# Nanobody substitutions against an Enterococcus faecalis transcriptional regulator

The target is a transcriptional regulator from Enterococcus faecalis.

Target sequence, possibly a single domain: MSVLILPTIRTNNFIDKEHLRKIKHLWEINTLKIETQFSKGGSIVCIYHSYQKDFKSDYSMTICEEELLDKYFDKSNYWWKTYEVEQENQLGLVETWLKIWMEEEQKIIRRVYDFDYAVYHSNGQIEIRIATVK

Starting nanobody, numbered sequentially rather than by an antibody scheme: QVQLVESGGGLVQAGGSLRLSCAASRSMDSFQLVGWYRQAPGKQRELVADISNDDSALYADSVKGRFTIARDNAKNTAYLQMNSLKPEDTAVYYCNAFRMESLANDLWGQGTQVTVSS

Predicted structure:
Amino acid sequence: MSVLILPTIRTNNFIDKEHLRKIKHLWEINTLKIETQFSKGGSIVCIYHSYQKDFKSDYSMTICEEELLDKYFDKSNYWWKTYEVEQENQLGLVETWLKIWMEEEQKIIRRVYDFDYAVYHSNGQIEIRIATVK
Amino acid sequence: QVQLVESGGGLVQAGGSLRLSCAASRSMDSFQLVGWYRQAPGKQRELVADISNDDSALYADSVKGRFTIARDNAKNTAYLQMNSLKPEDTAVYYCNAFRMESLANDLWGQGTQVTVSS
């Protein structure tokens, strides 16, 4: 696995008062990369990784072109559940994460917490891919 | 698509006040951050203030204590109250709204000119 050299933020959704601004900053510094990728019809991944423990704990975020994901992160050790984000719902991403967290609390899924990622397609569709125990 | 329209700019003497408004054409609830950036001639655009959907505000050091940001989701509007204006505040002020749910996760207004005369 290659050493991750891409811009990365560290945050916590529940206790870091700056988490939204850190996330926005990560997107801002990647603006040219994102625009270039979408102009080619490609996709961007937002990768959640380096979890301290679970979704309530500290984690890191990195953004890259979809084709670079496998350079830094190995998907092959896990099963993957894909959640489609409802496009007509302006809160669709938030509600999808709430569903994932609820399914985990209800033991419908067993998350690995190595890394997970969201795929942003150039047509506006968003999917969340969650690593689960085989 | 959501559009942002700024208003409230103009010419004002140093020490004066202006209130900028940013009206969204649709619900502002989905935006995690709303705020203002400004750009003076020959300079890079800089953050002035933003406010989160939980009402946490951040201000640039140069405006702390003089500017106040607020958002009113019921009216789909954000406000920037600018007091004790200085000539250095002269710039085009741009409204910005950010959410993670869309391809273009930042939206920008067209800008409103603020000119502060000495």

All structures and binding effects here come from calculation, not experiment.

## Step 1: D50→W/N53→D/S56→A

In the binder's CDR2, D50 forms a salt bridge with target R21, N53 grazes target L20, and the S56 backbone hydrogen-bonds to R21.

The combination is predicted to be severely damaging, and the starting design remains the baseline. The variant cannot be placed reliably. Losing the charge partner of R21 is a plausible cause, though no substitution is isolated.

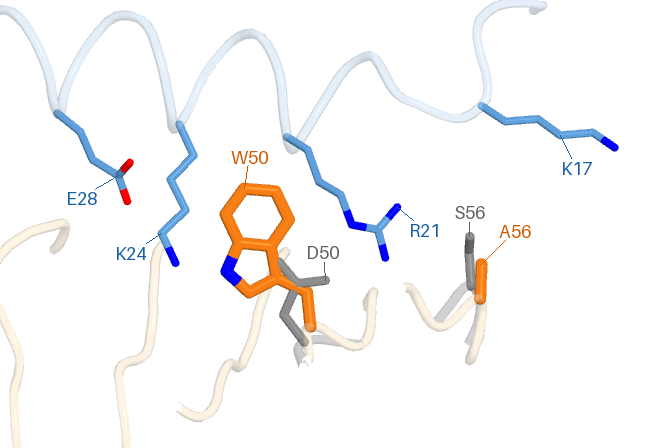
D50→W and S56→A overlaid on the baseline pose, with old side chains gray, new ones orange, and target K17, R21, K24 and E28 blue. Each close-up shows one of several predicted models, with close polar atoms joined by dashes; some don't hold up in repeat predictions, and the text doesn't count them.

## Step 2: F98→W

F98 in CDR3 rests against target I23 and K24, both helical residues.

The calculation strongly favors this substitution, and it enters the baseline. W98 keeps both partners, while binder A104 gains contact with target W27. The larger ring probably covers more of the nonpolar surface formed by the isoleucine and the lysine's hydrocarbon stem.

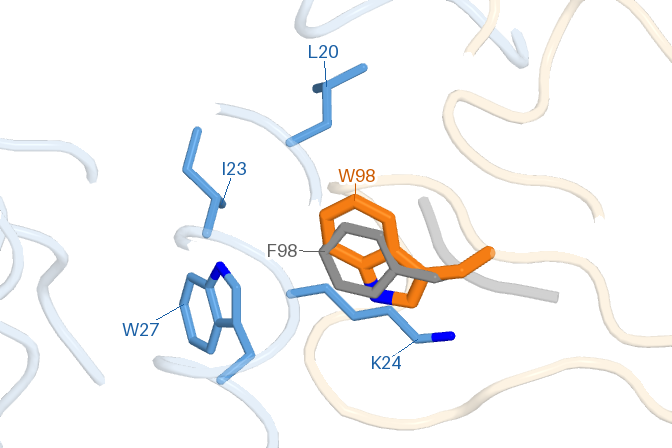
F98→W with target L20, I23, K24 and W27.

## Step 3: L33→P

L33 in CDR1 sits against target L20, R21 and K24.

Proline is heavily disfavored by the calculation and is dropped. No dependable binding geometry emerges. Proline lacks both leucine's reach and a backbone NH, so it may spoil the packing, the local fold, or both.

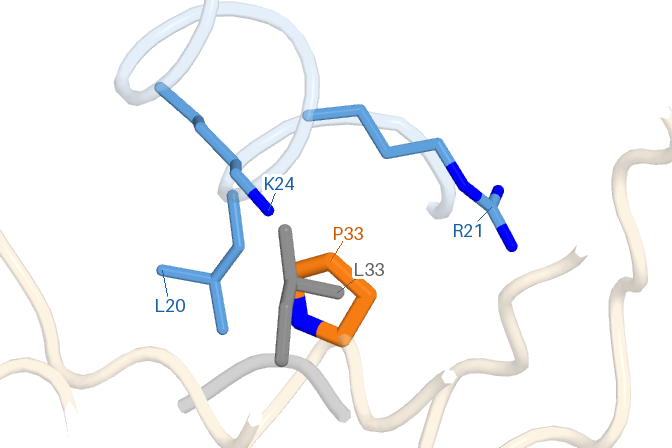
L33→P beside target L20, R21 and K24.

## Step 4: D50→A/I51→E/W98→V

Binder D50 pairs with target R21, which I51 only brushes, and W98 covers target I23 and K24.

The predicted effect is very damaging, so the baseline stands. New contacts cannot be assigned with confidence. The lost salt bridge, the lost ring, or a charge at the usually inward-facing position 51 could each be responsible.

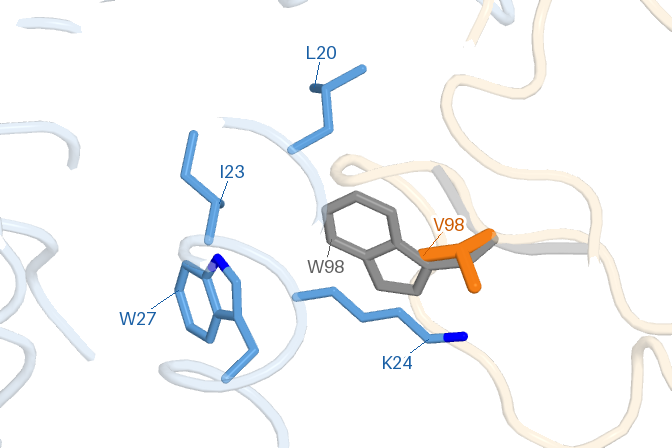
W98→V overlaid on the baseline pose, with target L20, I23, K24 and W27.

## Step 5: L33→I/D50→Y/N53→Y

Binder L33 touches target L20, R21 and K24. D50 pairs with that arginine, and N53 skims L20.

This set is strongly disfavored and is set aside. Its placement on the target is uncertain. Tyrosine cannot replace the charge of D50, and β-branched isoleucine may fit the helix differently from leucine, but these effects are not separated.

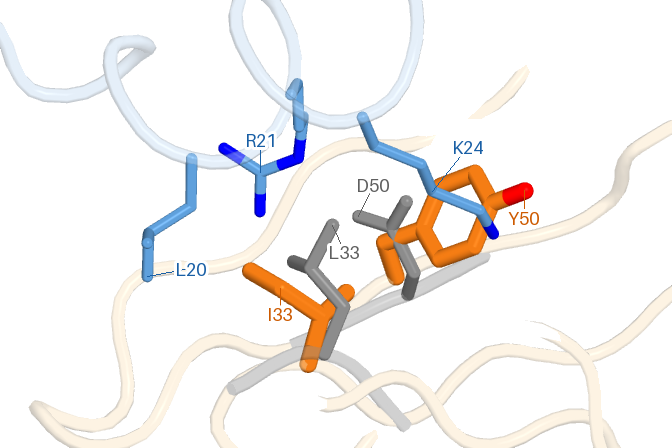
L33→I and D50→Y overlaid on the baseline pose, with target L20, R21 and K24.

## Step 6: L58→A

L58 in CDR2 leans on target R21.

Alanine is predicted to be tolerated, with no clear change, and the baseline keeps leucine. A58 still reaches R21, which suggests that the rest of the leucine side chain adds little.

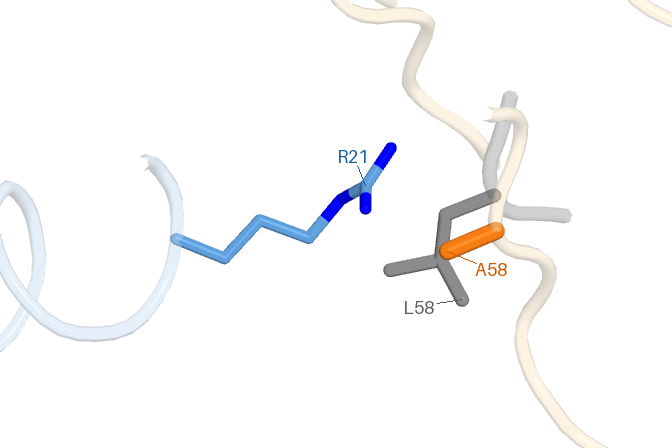
L58→A next to target R21.

## Step 7: W98→N/R99→H/L103→M

In CDR3, W98 contacts target I23 and K24, R99 lies against target Q90, and L103 meets target W27, F38 and Y120.

Together, the substitutions are predicted to be highly damaging, and none is kept. The modelled complex is too uncertain to interpret. Small, polar asparagine seems a poor replacement for the ring at 98, although the other changes may contribute.

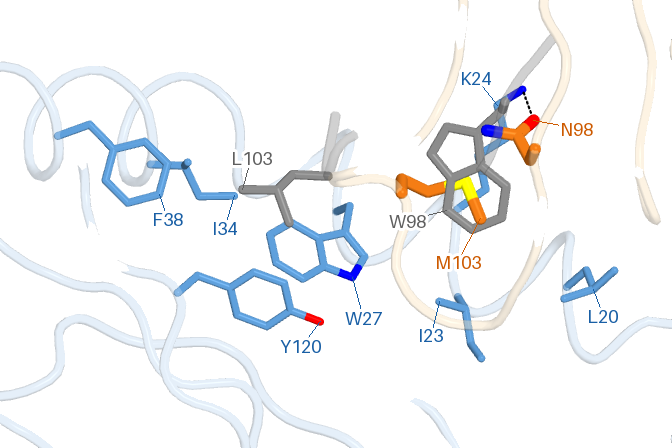
L103→M and W98→N among target L20, I23, K24, W27, I34, F38 and Y120.

## Step 8: S30→G/L33→V/E101→I

Binder S30 touches target Q90, and L33 touches target L20, R21 and K24. E101 in CDR3 lies against target L93 and hydrogen-bonds to its backbone.

The calculation sharply disfavors the trio, leaving the baseline as it is. No trustworthy arrangement is found. Glycine may loosen CDR1, valine may fall short of the helix, and isoleucine has no side-chain group for the hydrogen bond.

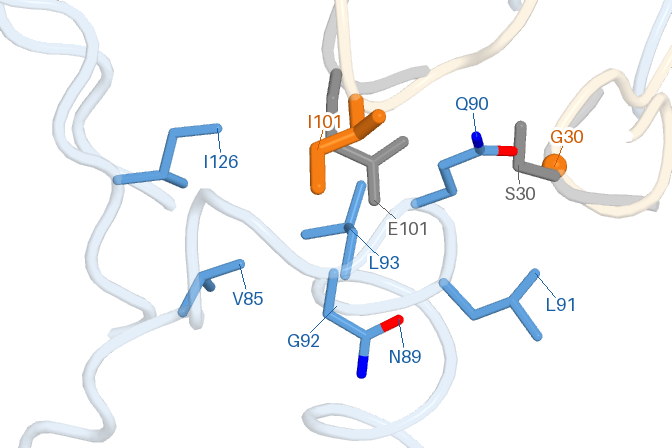
E101→I and S30→G with target V85, N89, Q90, L91, G92, L93 and I126.

## Step 9: E101→T

Binder E101, which contacts target L93 and bonds to its backbone, now changes alone.

Threonine is predicted to be damaging and is not adopted. T101 still touches L93, but the hydrogen bond is gone. Its hydroxyl probably sits too close to the binder's main chain to reach the target backbone.

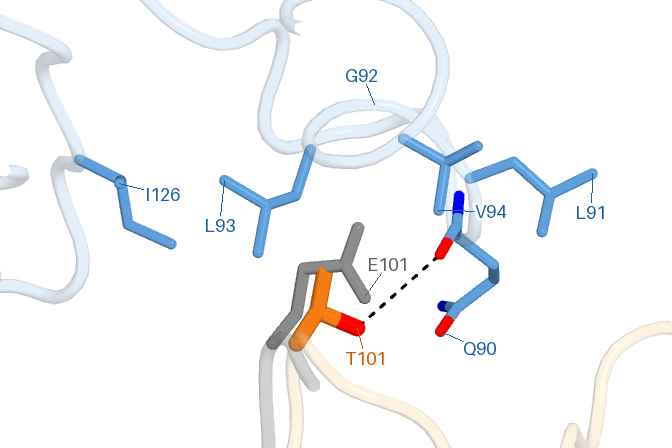
E101→T near target Q90, L91, G92, L93, V94 and I126.

## Step 10: L33→T/S56→M/L103→F

Binder L33 lies against target L20, R21 and K24, and the S56 backbone bonds to R21. L103 in CDR3 meets the target aromatics W27, F38 and Y120.

The variant is disfavored by a wide margin and is discarded. Without a reliable complex, contacts cannot explain why. Every variant that replaces L33 has fared badly, which casts suspicion on threonine without clearing the other two substitutions.

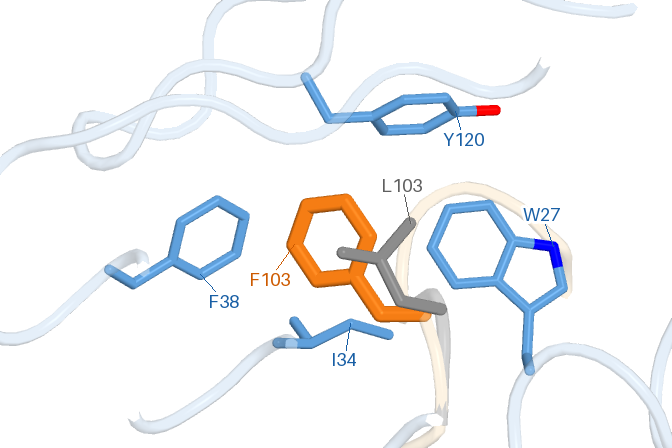
L103→F with target W27, I34, F38 and Y120.

## Step 11: D50→G/L58→F/E101→D

Binder D50 and L58 both contact target R21, the former through a salt bridge, while E101 bonds to the backbone of target L93.

These changes are predicted to be seriously damaging, and the baseline holds. The binder's position is unresolved. R21 again loses its acidic partner, a likely cost, though the bulkier residue at 58 or shorter one at 101 may also matter.

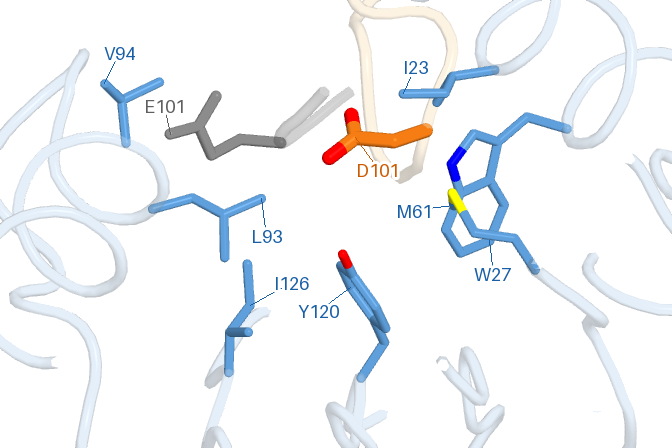
E101→D overlaid on the baseline pose, with target I23, W27, M61, L93, V94, Y120 and I126.

## Step 12: D29→S/S30→T/L103→P

In CDR1, D29 makes glancing contact with target L91, and S30 touches target Q90. Binder L103 rests on target W27, F38 and Y120.

The set is predicted to be advantageous and becomes the baseline. S29 has no persistent target contact, T30 reaches L91 as well as Q90, and P103 keeps W27 and Y120 but loses F38. Threonine's methyl group may add packing and proline may stiffen CDR3, but the credit cannot be divided.

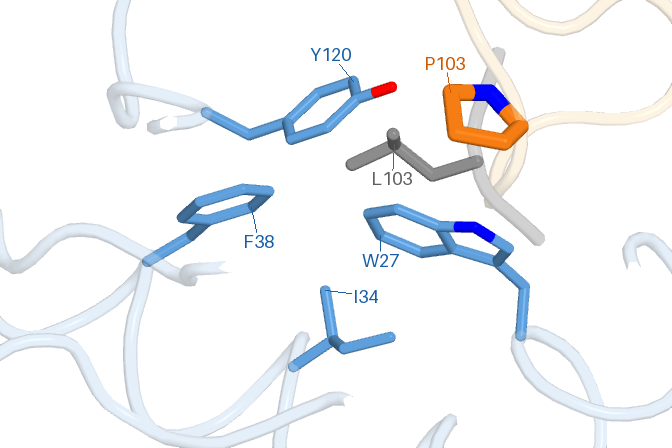
L103→P with target W27, I34, F38 and Y120.

## Step 13: E101→N

In this baseline, binder E101 contacts target L91 and L93 and hydrogen-bonds to the backbone of target G92 and L93.

The calculation finds asparagine tolerated but no better, so glutamate stays. N101 bonds to the backbone of target N89, Q90 and L93 and lies against Q90. Its amide can both donate and accept hydrogen bonds, which apparently compensates for the lost contacts.

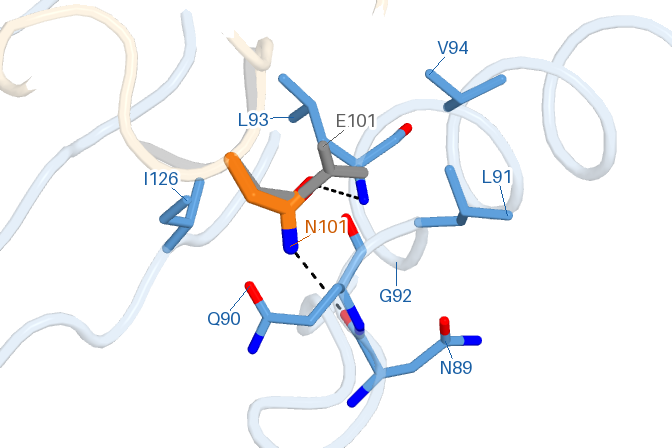
E101→N with target N89, Q90, L91, G92, L93, V94 and I126.

## Step 14: R26→N/T30→S/A57→W

Binder R26 only grazes target Q90, as A57 does target R21. T30 in CDR1 contacts target Q90 and L91.

The predicted result is essentially neutral, and the baseline is unchanged. N26 and W57 remain peripheral, S30 loses L91, and binder S56 gains hydrogen bonds to R21 and the backbone of target K17. Gains and losses may cancel, or each may matter little.

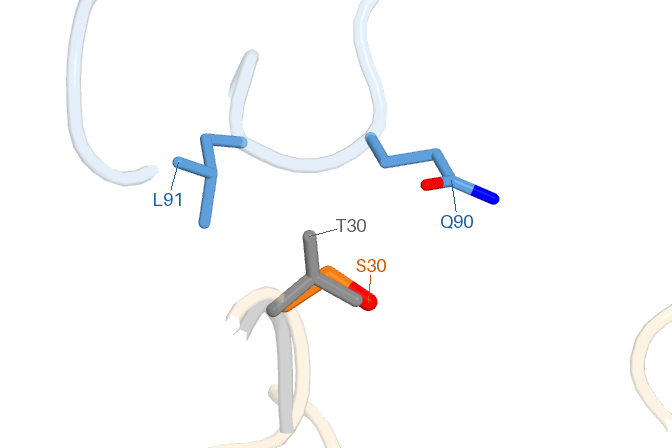
T30→S beside target Q90 and L91.

## Step 15: M100→L/E101→N

Binder M100 touches target L93. Its neighbor E101 contacts target L91 and L93 and bonds to the target backbone at G92 and L93.

This pair is favored by the calculation and is carried forward. L100 lies against target L20 and I23, while N101 bonds to the backbone of target N89 and L93 and touches Q90. Binder W98 gains contact with L20, and R99 loses its packing against Q90. Since E101→N alone is neutral, leucine likely supplies the gain by extending nonpolar contact with the helix, possibly with help from N101.

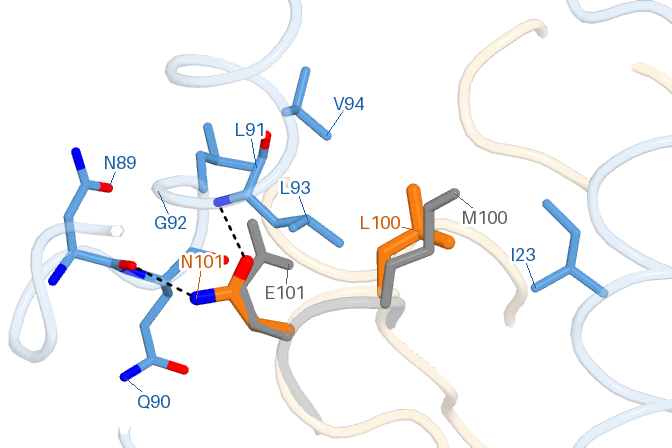
E101→N and M100→L with target I23, N89, Q90, L91, G92, L93 and V94.

## The final design and what the target wants

The best design carries D29→S/S30→T/F98→W/M100→L/E101→N/L103→P. The calculation strongly favors it over the start and models its interface with confidence.

Final sequence: QVQLVESGGGLVQAGGSLRLSCAASRSMSTFQLVGWYRQAPGKQRELVADISNDDSALYADSVKGRFTIARDNAKNTAYLQMNSLKPEDTAVYYCNAWRLNSPANDLWGQGTQVTVSS

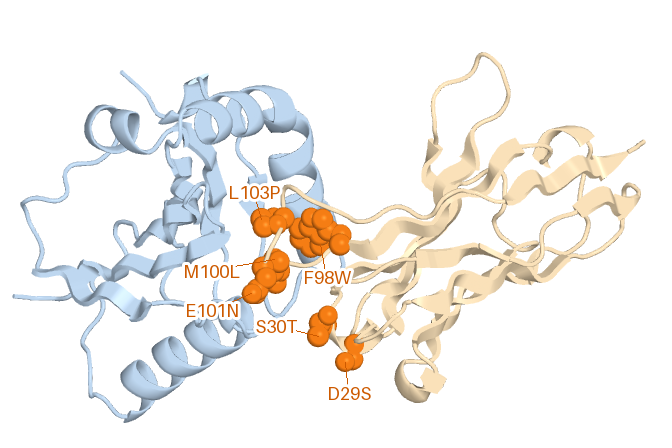
The final complex, with the target pale blue, the binder pale orange, and side chains that differ from the start as orange spheres.

The predictions favor nonpolar coverage of the target helix at L20, I23 and K24, supplied by binder L33, W98 and L100. Tryptophan at 98 is the clearest single gain. Polar partners flank this core: binder D50 and the S56 backbone engage target R21, while binder Y37 and N96, both untested, hydrogen-bond to target K24.

At binder position 101, the calculation prefers a side chain that hydrogen-bonds to the target backbone between N89 and L93, as glutamate and asparagine do. Compact, nonpolar P103 and A104 on the binder appear to suit target W27, and binder position 58 accepts a smaller residue.

The predictions argue against proline at 33 and threonine at 101. They also discourage other replacements of L33, loss of the acid at 50, and small residues at 98, although that evidence comes only from combined substitutions.